A nanobody facing an acidic helical surface on a metallopeptidase family protein

How does a small binder hold a surface that is crowded with negative charge, yet also offers greasy patches and a glycine-containing loop? That is the problem posed by this site on a metallopeptidase family protein from Bacillota. The structures and the binding outcomes described here all come from computation; none has been measured.

Target sequence: MEYDRFQEILQEEAEKIPEKFYEGLNGGVIISEETKLSPYAQNNDLYIAGQYLHSYQMGKQIVIYYGSMMRLFGYLDDEGMRREIARVLRHELKHHIEGRAGIRSLEKWDEEQIAAYLQRGLCAERKREK
Starting nanobody sequence: EVQLVESGGGLVQAGESLRLSCAASGSTLRISTAGWYRQPPGKQREGVAAIKSDGSTNYAESVKGRFAISKANAKNTVYLQMNSLRPEDTAVYYCKVVQLGRSYWGQGTQVTVSS

The two are predicted to dock like this:
């Protein structure tokens, strides 16, 4: 799937989610051309499809990795890819929504849980064989 | 930077028509939701019409059958055709564009409908 077609589909799927769910996502949704391998990959077959990030400069943002999506799902037709794009987008947006809610309904947090929270946006997917 | 410039507002009599334009720069309307909102005097801003990136449209109930939203992707411009105008359509009309979770607003154009 070409990048421009991927971008069109991502926008269409983003439009299906009520605008209120994007509140506080001040960096928006970014498409990266990177093929992002998980740091936990043993056989170069575990890719990160999306991330929920908090950066000093961009604030809160979602990154969708086009290169990873092509490696993971490039064998699918347009509608198959659309379903995977929508799934990854909703997964990362769920992390954003949980972050907003978690501030008020906290059980105890420590540095380990804060680190896990910051990595929660990592969507590692195993590349399908055959 | 995304910039939105509205034009086409003015003073008209009830029953007349106006066409609003919103020229976008720094963003491509082909991959955006574009829409029109209005703020009547002394009231809160309300949605009027929207056109999604796939061309599908939505309208406020009060304007259905009278107003039509369209876009020209080649000109990066969204339009609002307003027919059979009524005094209650008097408002400042704002263009809004949403792209990948980010919203952008124009500065507004005044529409005044006299009876």

Residues are numbered sequentially along each chain, not by an antibody scheme. On the target, helices supply the acids D4, E8, E12, E15 and E19, along with Q7, L10, Q11, A14 and Y22. Strand residues V29 and I31 add greasy surface, and L25, N26, G27 and G28 form a loop. In the starting model, the nanobody's R30 and K96 form salt bridges with target E8 and E19, while its L100 rests against L10, Q11 and V29.

1. Is S32F with K52F a gain-of-affinity pair of substitutions? No, it is predicted to reduce affinity by a large margin, and the best design so far remains the start. S32, in CDR1, only grazes target Q11 and E15, while K52, in CDR2, lies against E15. The model cannot place the variant reliably. Replacing a positive lysine with a neutral ring beside an acid probably hurts, but the two changes are not separated.

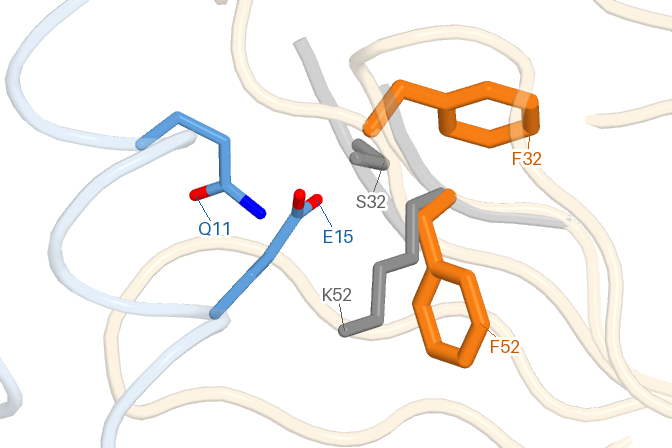
Close-up of S32F and K52F laid onto the earlier design's pose, with the old side chains in gray, the new ones in orange and target residues Q11 and E15 in blue. These views use one predicted model apiece and draw its polar contacts as dashes; the discussion ignores those that don't recur across predictions.

2. Could S32H boost the avidity of the binder for the target? No, it is predicted to reduce binding, again by a large margin, so the start is kept. The CDR1 serine has only light contact with target Q11 and E15, and no trustworthy placement emerges for the histidine. Such slight contacts do not explain so large a loss.

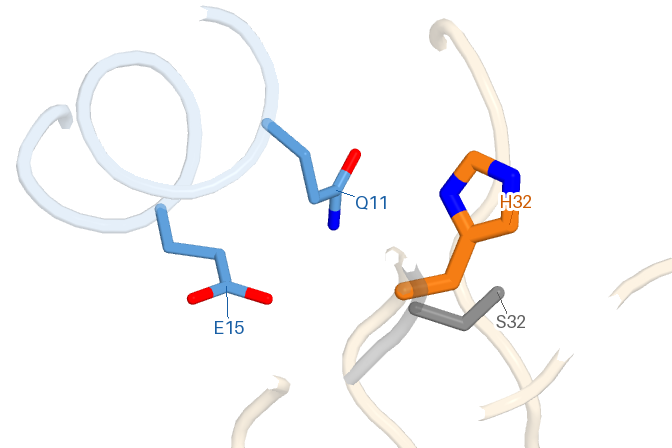
Close-up of S32H laid onto the earlier design's pose, with target residues Q11 and E15.

3. Does combining R30G with V98K weaken or strengthen binding to the target? It weakens it greatly, by prediction, and the start carries forward. In CDR1, R30 lies along target E8 and forms a salt bridge with it; glycine has no side chain to do either. In CDR3, V98 offers a backbone hydrogen bond to Q11. Losing the charge pair is a likely contributor, but the share due to V98K is unknown, and the new pose is unreliable.

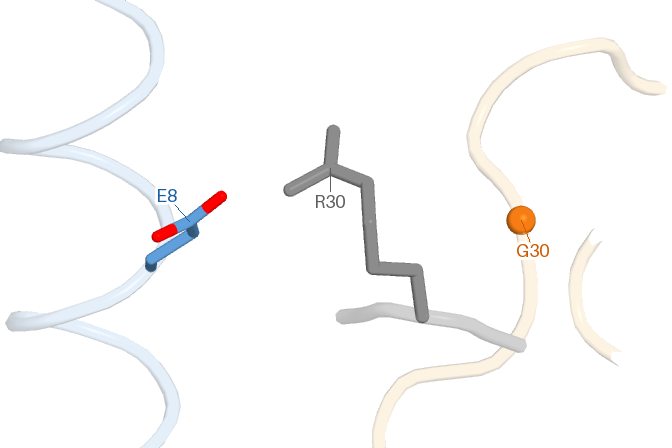
Close-up of R30G laid onto the earlier design's pose, with target residue E8.

4. Does S32F together with S53N impair binding of this binder to the target? Yes, binding is predicted to be badly impaired, and the start stays in place. S53, in CDR2, reaches target E15 with hydrogen bonds from both its backbone and its side chain, while S32 touches Q11 and E15 only lightly. The bulkier asparagine may disturb the S53 arrangement, though the phenylalanine could equally be responsible. The variant's own contacts cannot be trusted.

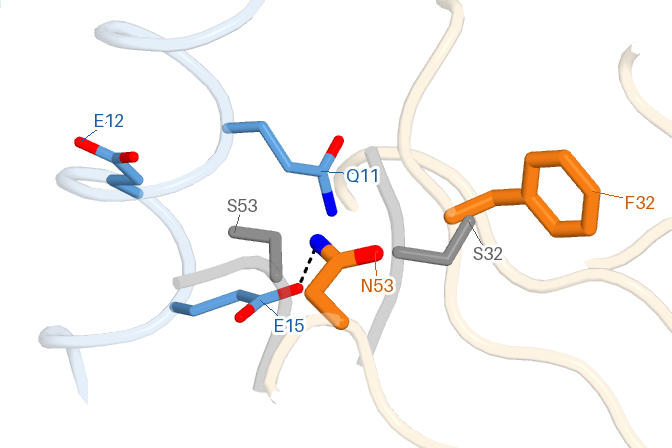
Close-up of S53N and S32F, with target residues Q11, E12 and E15.

5. Is G101A a gain-of-affinity substitution? No, it is predicted to reduce affinity sharply, so the start is retained. G101 sits in CDR3 with only slight contact to target Y22. Alanine adds a single methyl group, and the model loses its confident placement. Perhaps there is no room for even that small side chain, but the contacts alone do not show it.

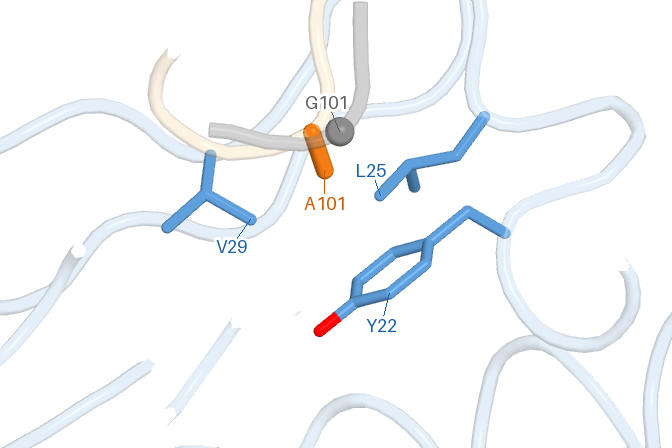
Close-up of G101A, with target residues Y22, L25 and V29.

6. Could S32A boost the avidity of the binder for the target? No, it is predicted to reduce binding; the loss is clear, though not among the largest, and the start is kept. Alanine is smaller than the CDR1 serine it replaces, so bulk cannot be the whole story at this position. Serine's light touch on target Q11 and E15 does not account for the drop, and the variant has no dependable pose to consult.

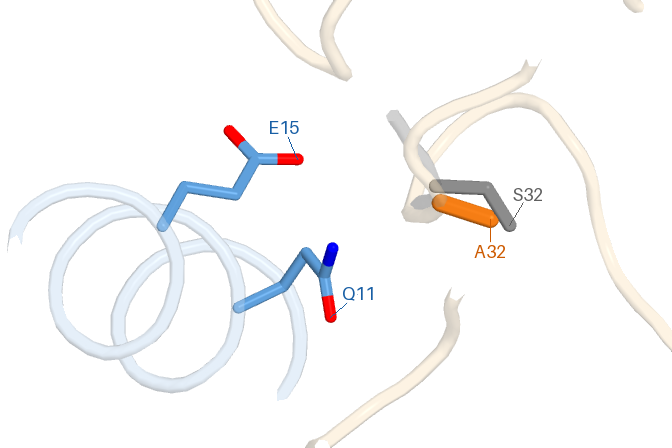
Close-up of S32A, with target residues Q11 and E15.

7. Does S32T with S103M weaken or strengthen binding to the target? It weakens it by a large predicted margin, leaving the start as the reference. S103, in CDR3, hydrogen-bonds to target E19, and methionine's nonpolar side chain is a poor substitute there. That may matter, but the S32T change in CDR1 arrives at the same time, and the resulting pose is too uncertain to divide the blame.

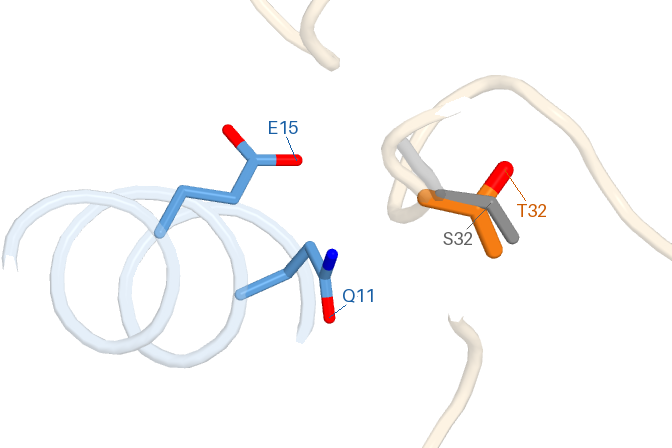
Close-up of S32T laid onto the earlier design's pose, with target residues Q11 and E15.

8. Does I31T impair binding of this binder to the target? Yes, binding is predicted to be severely impaired, and the start remains the best design so far. I31, in CDR1, lies against target Q7 and E8. Threonine is more polar and offers less greasy surface, which plausibly weakens that contact. Its actual placement cannot be modelled with confidence.

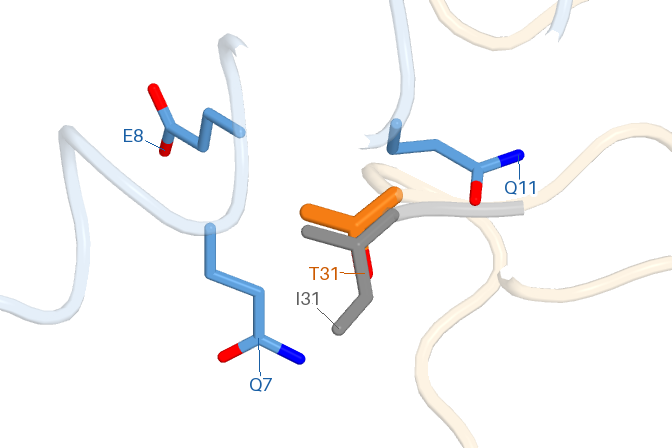
Close-up of I31T, with target residues Q7, E8 and Q11.

9. Is S53N with S103E a gain-of-affinity pair of substitutions? No, it is predicted to reduce affinity greatly, and the start is kept. S53 hydrogen-bonds to target E15 through its backbone and side chain, and S103 hydrogen-bonds to E19. A glutamate at 103 brings negative charge towards an acid, so repulsion is a reasonable suspicion. S53N may also contribute, and the uncertain pose cannot settle the matter.

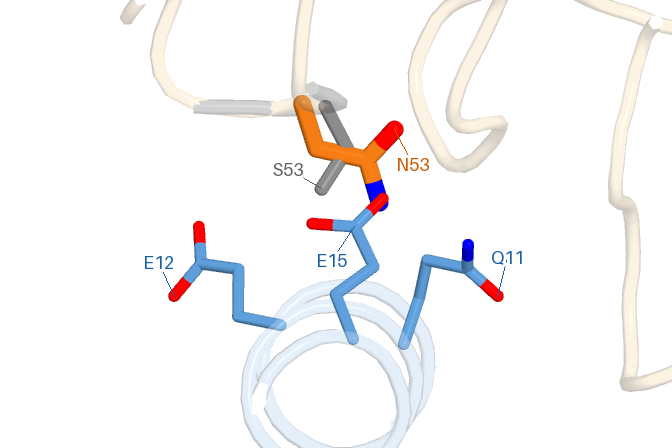
Close-up of S53N laid onto the earlier design's pose, with target residues Q11, E12 and E15.

10. Could D54S boost the avidity of the binder for the target? Yes, it is predicted to boost binding by a clear margin, and it becomes the best design so far. Position 54, in CDR2, only brushes target E15 both before and after. The contacts hardly change, but the charge does: removing an aspartate near an acidic surface probably eases repulsion.

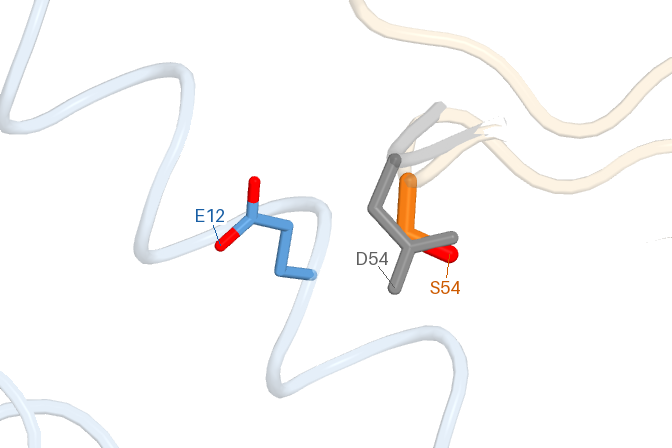
Close-up of D54S, with target residue E12.

11. Does S54T with L100Q weaken or strengthen binding to the target? It weakens it greatly, by prediction, so the D54S design is retained. L100, in CDR3, nestles against target L10, Q11, V29 and I31, and its backbone hydrogen-bonds to Q11 and V29. Glutamine puts a polar side chain among greasy neighbors, a likely cost. S54T is not tested separately, and the new pose is unreliable.

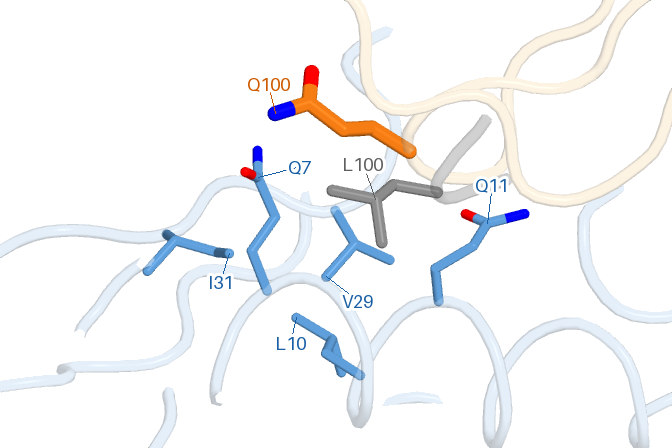
Close-up of L100Q laid onto the earlier design's pose, with target residues Q7, L10, Q11, V29 and I31.

12. Does V98W impair binding of this binder to the target? No, it improves predicted binding by a large margin and becomes the best design so far. The CDR3 backbone keeps its hydrogen bond to target Q11, while the new side chain gains contact with Q11, A14, E15, E19 and Y22. Tryptophan's large aromatic surface probably covers ground that valine leaves open.

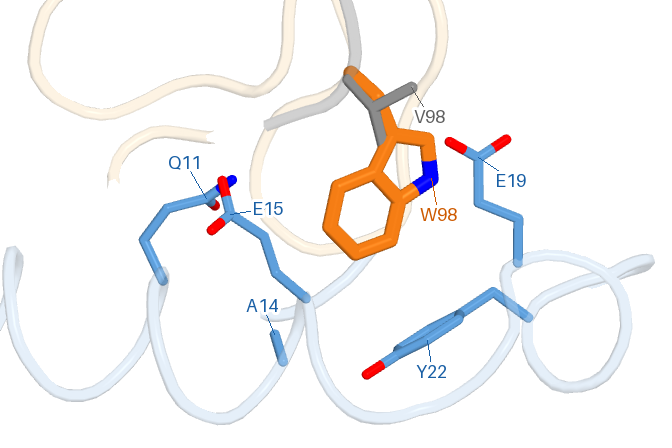
Close-up of V98W, with target residues Q11, A14, E15, E19 and Y22.

13. Is S32T with T33S a gain-of-affinity pair of substitutions? No, it is predicted to reduce affinity clearly, and the V98W design is kept. T32 now only skims target Q11, and S33 rests against E15 in place of T33's hydrogen bond. Nearby, I31 loses its contacts with Q7 and E8, and K52 loses a side-chain hydrogen bond to the backbone of E15. The displaced isoleucine is a plausible cause, but this round cannot say which substitution moves it.

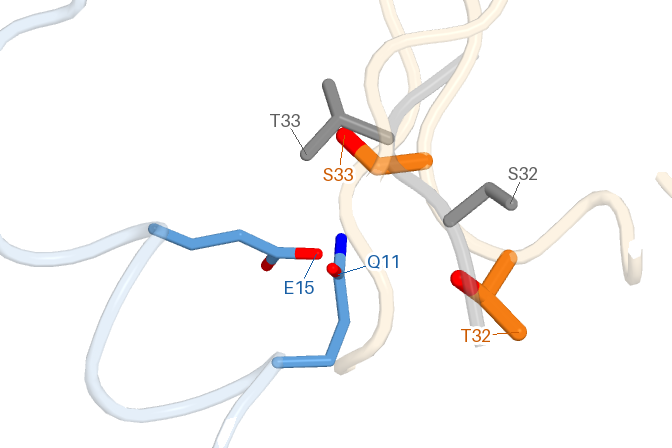
Close-up of T33S and S32T, with target residues Q11 and E15.

14. Could W98L with G101S boost the avidity of the binder for the target? No, it is predicted to reduce binding by a large margin, so the V98W design stays. W98 has broad contact with target Q11, A14, E15, E19 and Y22; G101 lightly meets Y22, L25 and G28. Leucine is smaller and not aromatic, so it probably covers less surface. The serine at 101 may also do harm, and no reliable pose separates the two.

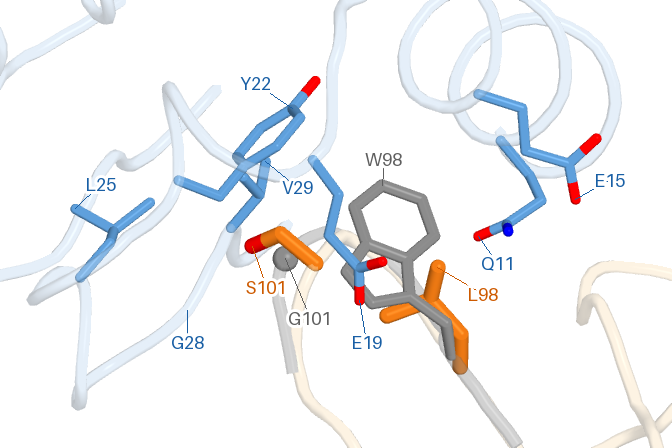
Close-up of W98L and G101S, with target residues Q11, E15, E19, Y22, L25, G28 and V29.

15. Does S32E weaken or strengthen binding to the target? It weakens it greatly, by prediction, and the V98W design remains the reference. The new glutamate places negative charge close to target E8. R30 loses both its salt bridge and its packing with E8, and I31 loses contact with Q7. S103 gains a hydrogen bond to E19, which evidently does not compensate. Repulsion between like charges is the likely reason.

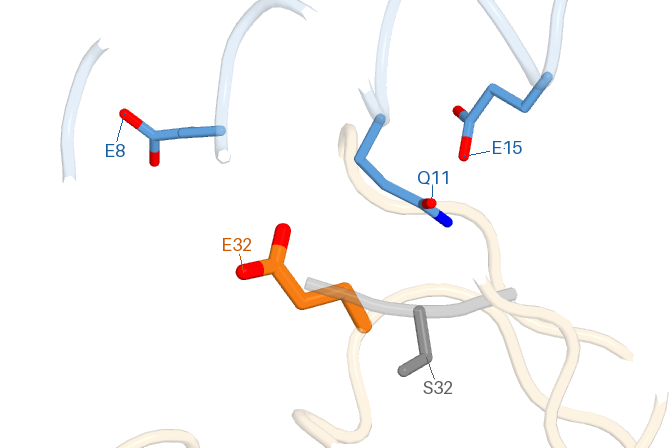
Close-up of S32E, with target residues E8, Q11 and E15.

16. Does S32T alone impair binding of this binder to the target? Yes, binding is predicted to be strongly impaired, and the V98W design is kept. T32 still grazes target Q11, but I31 again loses Q7 and E8, and K52 loses its hydrogen bond to the backbone of E15. S32T alone is therefore enough to bring these losses. The missing isoleucine contacts may explain the drop, although why one extra methyl group displaces them is unclear.

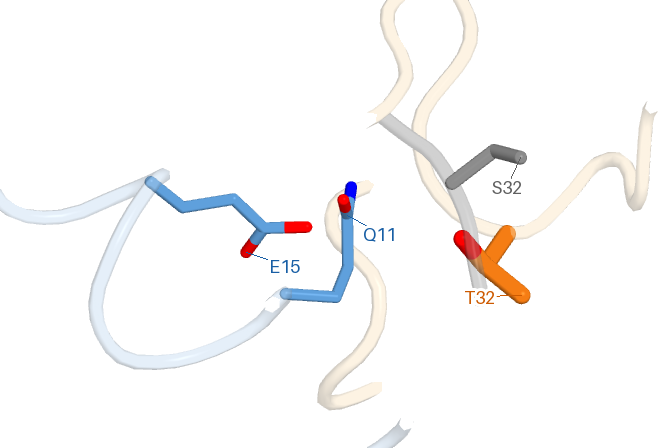
Close-up of S32T, with target residues Q11 and E15.

17. Is I31V with T33S a gain-of-affinity pair of substitutions? Yes, predicted affinity improves clearly, and this becomes the best design so far. V31 keeps the contact with target Q7 and E8, while S33 gives up a hydrogen bond to E15 for a light touch on Q11 and E15. K52 also loses its bond to the E15 backbone, but the R102 side chain gains one to the backbone of N26. Valine preserves the greasy character at 31, yet the contacts do not show which substitution brings the gain.

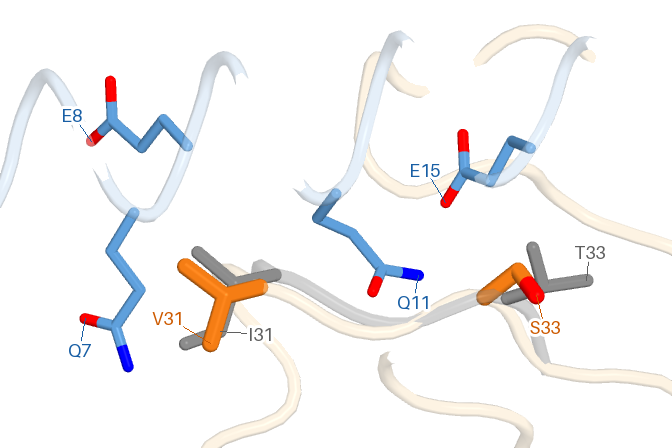
Close-up of I31V and T33S, with target residues Q7, E8, Q11 and E15.

18. Could R102L boost the avidity of the binder for the target? No, binding is predicted to stay level, and the best design so far keeps its arginine. In CDR3, L102 still lies against target G27 and G28 but loses the side-chain hydrogen bond to the backbone of N26. Leucine's greasy contact may offset that loss.

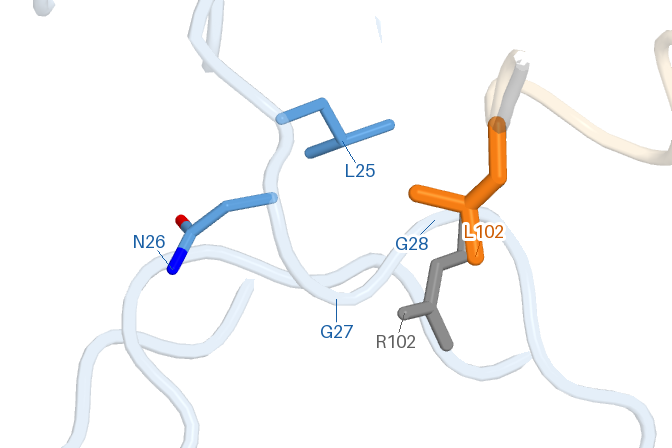
Close-up of R102L, with target residues L25, N26, G27 and G28.

The overall best is therefore the design from round 17, which carries D54S, V98W, I31V and T33S and is predicted to bind far better than the start.

Final nanobody sequence: EVQLVESGGGLVQAGESLRLSCAASGSTLRVSSAGWYRQPPGKQREGVAAIKSSGSTNYAESVKGRFAISKANAKNTVYLQMNSLRPEDTAVYYCKVWQLGRSYWGQGTQVTVSS

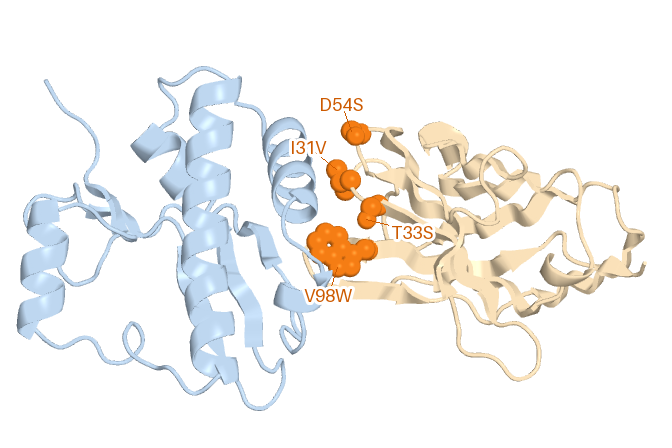
The whole final complex, with the target in pale blue, the binder in pale orange and the side chains that differ from the start as orange spheres.

What does this target want from a binder? Above all, the predictions favor a large aromatic side chain at binder position 98, where tryptophan spans target Q11, A14, E15, E19 and Y22. V98W is the clearest single gain; lysine and leucine there are tried only alongside other changes, and both pairs do badly.

Around that center, the acidic helices appear to favor positive or neutral partners. R30 pairs with E8 and K96 with E19, though K96 is never varied and R30 only in combination. Added negative charge is best avoided: in the predictions, S32E does badly alone, S103E does badly in a pair, and removing the aspartate at 54 helps.

Greasy side chains seem to suit positions 31 and 100. Valine is favored at 31 as part of a pair, whereas threonine alone is not; leucine at 100 meets L10, V29 and I31, and its only replacement, glutamine, does badly in a pair. Position 102 is predicted to accept arginine or leucine about equally well.

Some positions favor restraint. Serine at 32 is predicted to beat alanine, threonine, histidine and glutamate, each tried alone, for reasons its light contacts do not reveal; phenylalanine there is tried only in losing pairs. Glycine at 101 is preferred over alanine, and possibly over serine, which is tried only in a pair. Serine at 53, with its hydrogen bonds to E15, also looks worth keeping, although asparagine is tested there only in combination.